Interviewer: What surface does this minibinder cover on its target, a HicB family antitoxin from Solobacterium moorei?

The target sequence: MEVSFMLSVYPACFFIENEGYSVIFPDLNYLATEGETLSDALNNATECLASYLYKPLPDQIINPPSKLADVSLEKVAKKINSSVEAGSFVKLVSVDAEQYAKKYF

The starting binder: MSIFKVIRRFFRELREFFKGVRKENGSKIKYRISAFPSSDKIYLYVRFKDGKISEEGLEKLKNLLEDRAKELDENNIEFDYYIQKPKK

A model of the two together, with the target as the first chain:
Amino acid sequence: MEVSFMLSVYPACFFIENEGYSVIFPDLNYLATEGETLSDALNNATECLASYLYKPLPDQIINPPSKLADVSLEKVAKKINSSVEAGSFVKLVSVDAEQYAKKYF
Amino acid sequence: MSIFKVIRRFFRELREFFKGVRKENGSKIKYRISAFPSSDKIYLYVRFKDGKISEEGLEKLKNLLEDRAKELDENNIEFDYYIQKPKK
Repeated sequence: MEVSFMLSVYPACFFIENEGYSVIFPDLNYLATEGETLSDALNNATECLASYLYKPLPDQIINPPSKLADVSLEKVAKKINSSVEAGSFVKLVSVDAEQYAKKYF
Repeated sequence: MSIFKVIRRFFRELREFFKGVRKENGSKIKYRISAFPSSDKIYLYVRFKDGKISEEGLEKLKNLLEDRAKELDENNIEFDYYIQKPKK
């Protein structure tokens, strides 16, 4: 068995907002980011995940990733006192946090 | 007080702040804002990905965040932030 990548994969909720997207990682203690466009939100979610996993802050919670099918937009929205707008979705976000940090941090 | 309502307020206020910086300086600034809730604590991470912010703009950003820290402290919510400059 070779170890060549340390790819981390977590589901994230992408909530439609008036001027973009809010992004929530429910397994990472509701780690939050955002983006003005879908492209921005996807890029920020990847970087946010890398940053969270590479250099953890105090009291950081890292749970095992949920299965994509088990993540409910409605339940997550309720937890954050929000609602689900049409077009909101859940997507797996993946990154090799160490490689990302070496290149961009 | 709801931690997530505070985080959504921060995202909105910072977006408006950066709109103002773009208009004032005429330069494009690319950034990422992330929030890390933890118990009665919020960690806010602001990373400049591209473009420049003036020393005056950076000071205004720091003042905004310090004012919010004081407000949150009055509500027993610890608030820390980190501003990361682009890697050269």

Designer: It covers the edge of a β-sheet and the neighbouring helices and loops, a mixture of hydrophobic and acidic side chains. The binder's first strand pairs with that edge, with its first helix alongside. Every structure and outcome here is a computed prediction, with no experiment behind it.

Interviewer: The first round is S38F, in the loop after the binder's first strand. How does it fare?

Designer: It ranks better and becomes the template, the design that further substitutions build on. Ser38 only grazes the target's Asn29 and Asp59, whereas phenylalanine rests against Asp59. The extra buried surface probably helps, although the binder's Lys87 leaves the target's Phe105.

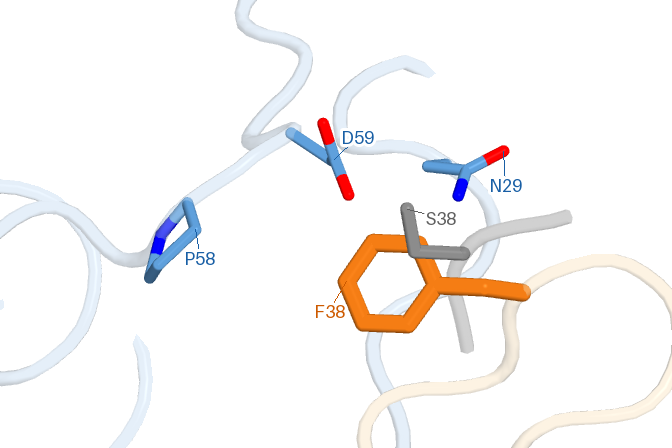
S38F near the target's Asn29, Pro58 and Asp59, with the old side chain gray, the new one orange and target residues blue. The close-ups each come from a single predicted structure, whose polar contacts are dashed; some don't hold up in repeat predictions, and the text doesn't count them.

Interviewer: What about F4I, in the first helix?

Designer: It underperforms by a wide margin in silico. Phe4 lies against the target's Tyr30 and Ile80, but isoleucine reaches only Ile80, and the binder's Arg15 loses a backbone hydrogen bond to the target's Glu19. A shorter, branched side chain seems unable to span this patch.

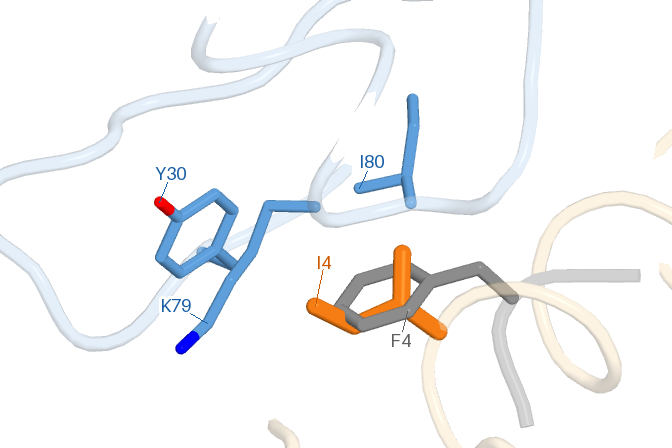
F4I with the target's Tyr30, Lys79 and Ile80.

Interviewer: And R32Y, on the first strand?

Designer: That ranks worse. Arg32 lies along the target's Asn44, Glu47 and Cys48, forming a salt bridge with Glu47. Tyrosine cannot supply that charge, and the binder adopts another pose, with the ring against the target's Ser51, Lys55 and Phe105.

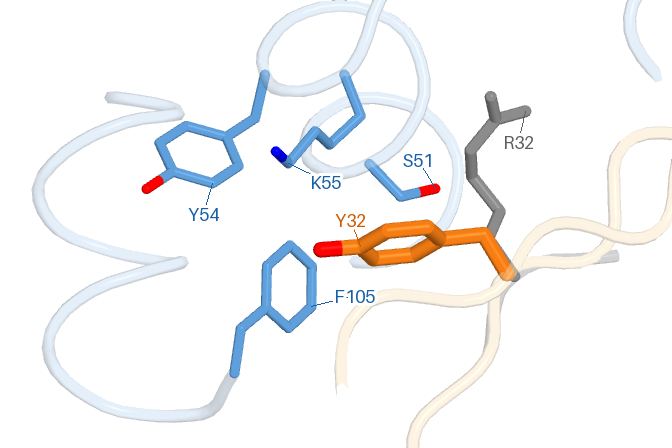
R32Y, with the old binder overlaid on the new pose, near the target's Ser51, Tyr54, Lys55 and Phe105.

Interviewer: How does I7V do in the helix?

Designer: It underperforms in silico. Ile7 just brushes the target's Ala32, and valine, a carbon shorter, has no lasting contact. The binder gains a salt bridge elsewhere, but its Arg15 and Tyr31 lose contacts, so Ile7 may help seat the helix.

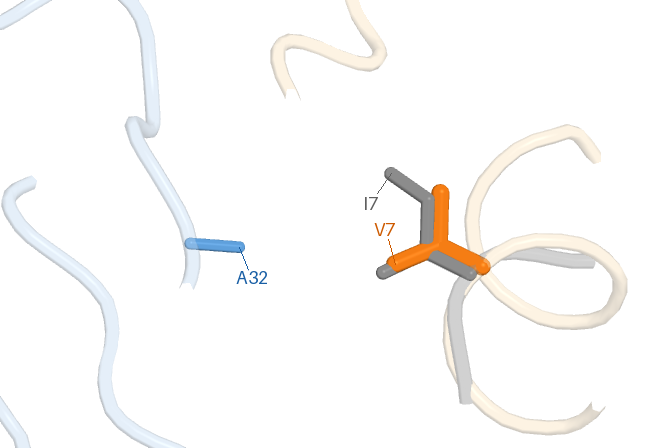
I7V beside the target's Ala32.

Interviewer: What happens with E16Y, further along that helix?

Designer: The ranking is essentially unchanged. Glu16 sits near a like charge, the target's Glu19, and tyrosine replaces that with a hydrogen bond and packing. It looks favorable, so the contacts don't explain the lack of gain.

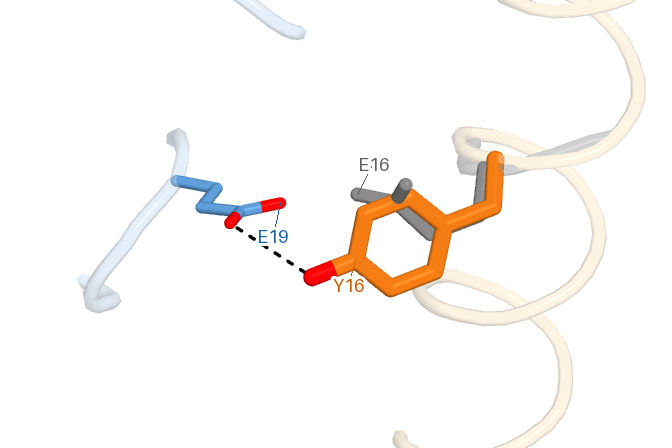
E16Y beside the target's Glu19.

Interviewer: Staying in the helix, what does R8H do?

Designer: It ranks far worse. Arg8 donates hydrogen bonds to the backbone of the target's Ile80 and Asn81, while histidine only skims the area. It is shorter and mostly uncharged, and either difference could matter.

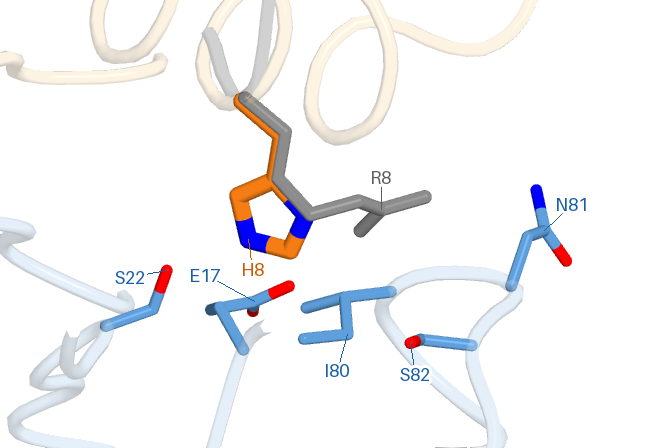
R8H among the target's Glu17, Ser22, Ile80, Asn81 and Ser82.

Interviewer: And K19S, on the same helix?

Designer: The template outperforms it in silico. Lys19 forms a salt bridge with the target's Glu19, while serine makes no persistent contact, and the binder's Arg15 stops resting on that glutamate too. This acidic stretch appears to suit long, positive side chains.

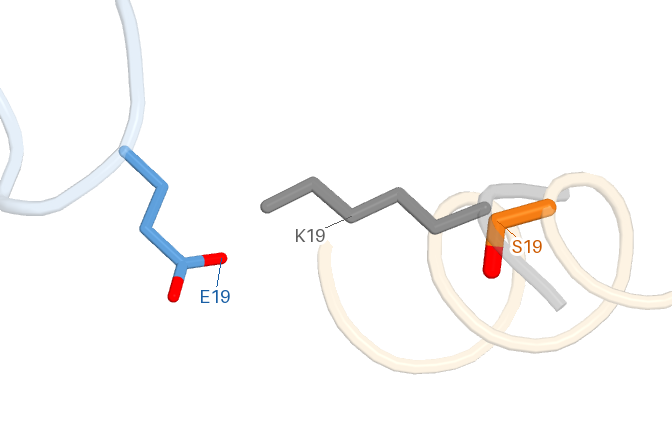
K19S beside the target's Glu19.

Interviewer: Back on the strand, how does R32M compare?

Designer: It ranks worse. Methionine gives up arginine's salt bridge to the target's Glu47 and settles against Ser51 and Lys55 as the pose shifts. Both neutral replacements move the binder, suggesting that arginine's charged tip helps position it.

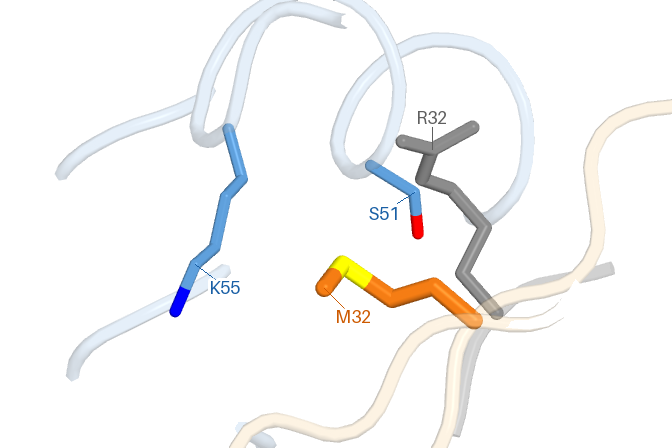
R32M, with the old binder overlaid on the new pose, near the target's Ser51 and Lys55.

Interviewer: What about S34L, two positions along?

Designer: This one outperforms the template in silico and replaces it. Serine makes only glancing contact, whereas leucine nestles among the target's Leu31, Cys48, Ser51 and Tyr52, plausibly filling a largely hydrophobic hollow. The pose adjusts too. The binder's Phe4 trades the target's Tyr30 for Ile24, Lys19 switches its salt bridge to the target's Glu36, and Arg32 gains a hydrogen bond to the target's Ser51.

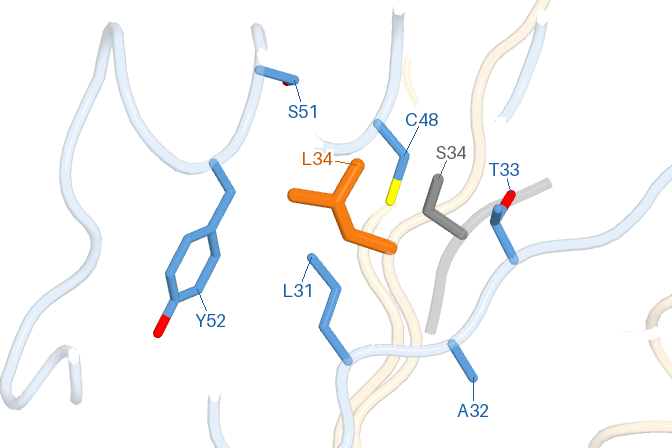
S34L with the target's Leu31, Cys48, Ser51 and Tyr52.

Interviewer: How does F4W fare on that template?

Designer: It ranks better and is carried forward. Phe4 now touches the target's Ser22, Ile24 and Ile80, and tryptophan keeps them while adding Ala32. Given the isoleucine result, this site seems to reward a broad aromatic surface.

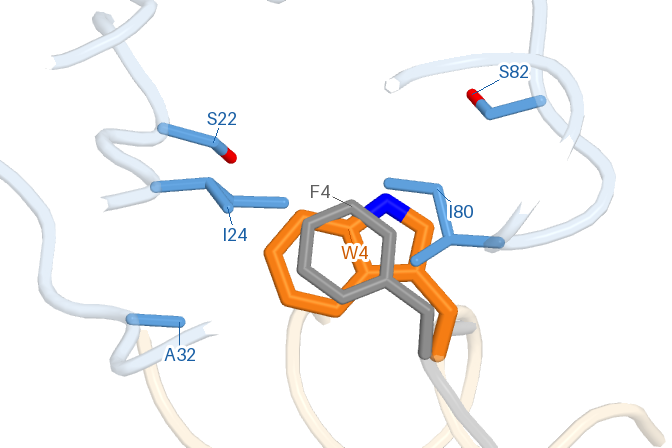
F4W with the target's Ser22, Ile24, Ala32 and Ile80.

Interviewer: And K30F, on the first strand?

Designer: In silico, it underperforms badly. Lys30 has no regular partner on the target, and phenylalanine finds Tyr104. But the pose shifts, and the binder's Trp4 comes away from the target's Ile24 and Ile80. The new contact apparently costs more valuable ones.

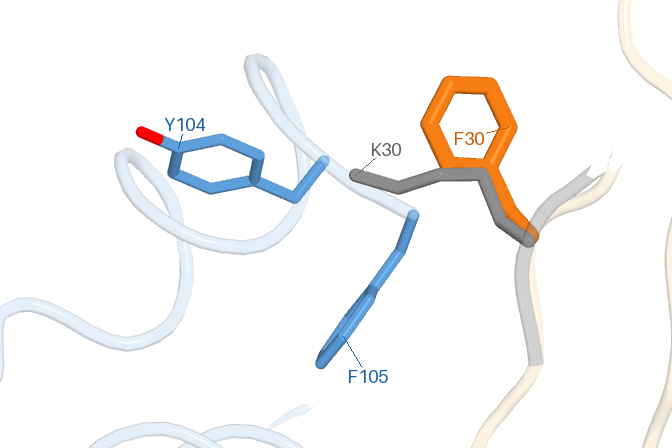
K30F, with the old binder overlaid on the new pose, near the target's Tyr104 and Phe105.

Interviewer: What does K85P do, near the binder's C-terminus?

Designer: It ranks about level, so the template stays. Neither lysine nor proline engages the target consistently, and the loop seems to tolerate proline's restricted backbone.

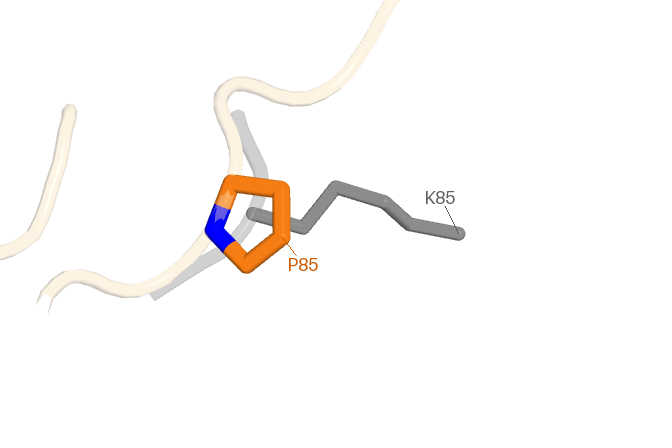
K85P, with no target residue close enough to be drawn.

Interviewer: And Y45F, on the second strand?

Designer: There is no appreciable change in rank. Tyr45 lightly touches the target's Ser51 and Leu57, and phenylalanine only Ser51. The hydroxyl appears dispensable.

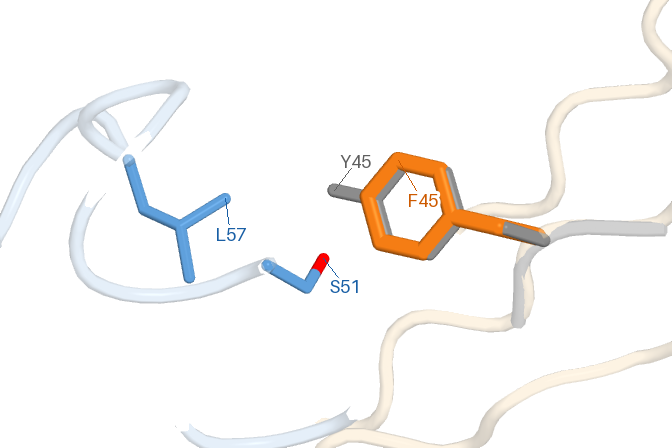
Y45F near the target's Ser51 and Leu57.

Interviewer: How about R8K, in the helix?

Designer: It ties, roughly, and Arg8 remains. In this template arginine forms a salt bridge with the target's Glu17, which lysine preserves while lying against the same residue. Alongside the histidine result on an earlier template, that suggests reach and positive charge are what count.

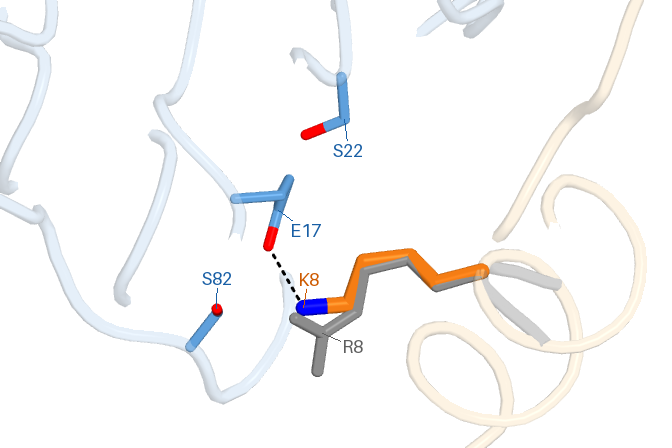
R8K with the target's Glu17, Ser22 and Ser82.

Interviewer: What happens with A35Y, on the first strand?

Designer: It ranks much worse. Like alanine, tyrosine pairs backbone to backbone with the target's Ala32 and presses against it. However, the binder's Leu34 loses the target's Ser51 and Tyr52, so the bulky ring may disturb how the strand sits.

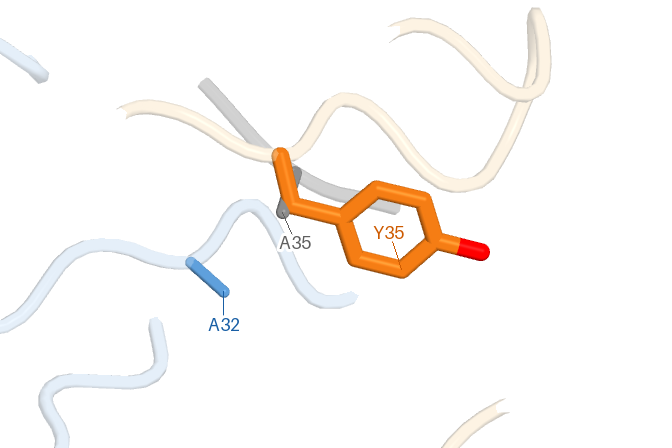
A35Y beside the target's Ala32.

Interviewer: And A35S at the same position?

Designer: Serine also underperforms heavily in silico. It keeps the backbone pairing, but exchanges alanine's packing on the target's Ala32 for a hydrogen bond to that residue's backbone. Bulk cannot explain both results, so the site probably needs something both small and nonpolar.

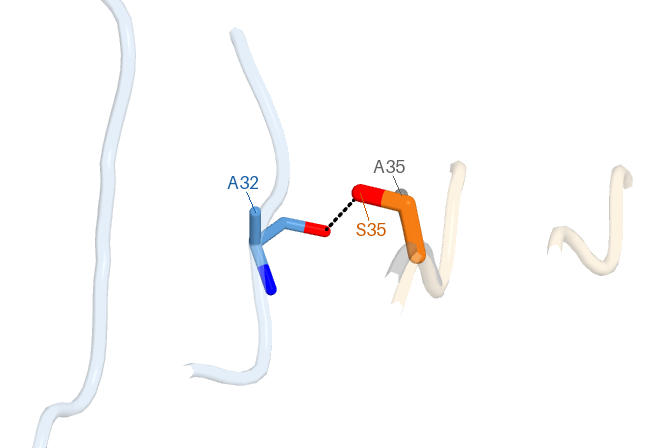
A35S beside the target's Ala32.

Interviewer: Which design comes out best overall?

Designer: F4W/S34L/S38F, which ranks far better than the start and has a confidently predicted interface. In it, Phe38 rests on the target's Tyr30, Lys79 and Ile80 instead of Asp59.

Its sequence: MSIWKVIRRFFRELREFFKGVRKENGSKIKYRILAFPFSDKIYLYVRFKDGKISEEGLEKLKNLLEDRAKELDENNIEFDYYIQKPKK

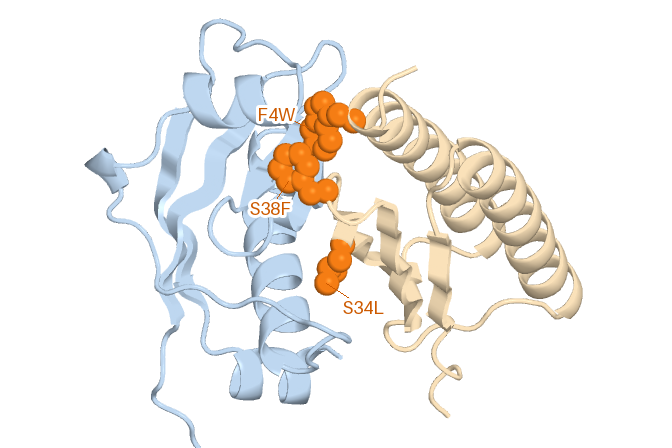
The final complex, with the target pale blue, the binder pale orange and the side chains that differ from the start as orange spheres.

Interviewer: So what does this target want from a binder?

Designer: The predictions favor a strand paired with the target's Ala32 and Thr33, with hydrophobic side chains fitted around it. That means alanine at binder position 35, leucine at 34 toward the target's Leu31 and Tyr52, a large aromatic at 4 toward Ile24 and Ile80, and phenylalanine at 38. The binder's Phe11, Phe36 and Arg47 also carry the modelled interface, though no round varies them.

Around that core, they favor long, positive side chains: arginine or lysine at 8 for the target's Glu17, Arg15 and Lys19 for its Glu34 and Glu36, and Arg32 near its Glu47. They argue against shortening 4 or 7, removing the charge at 8, 19 or 32, placing bulk or a hydroxyl at 35, and adding a contact, as at 30, that displaces established packing.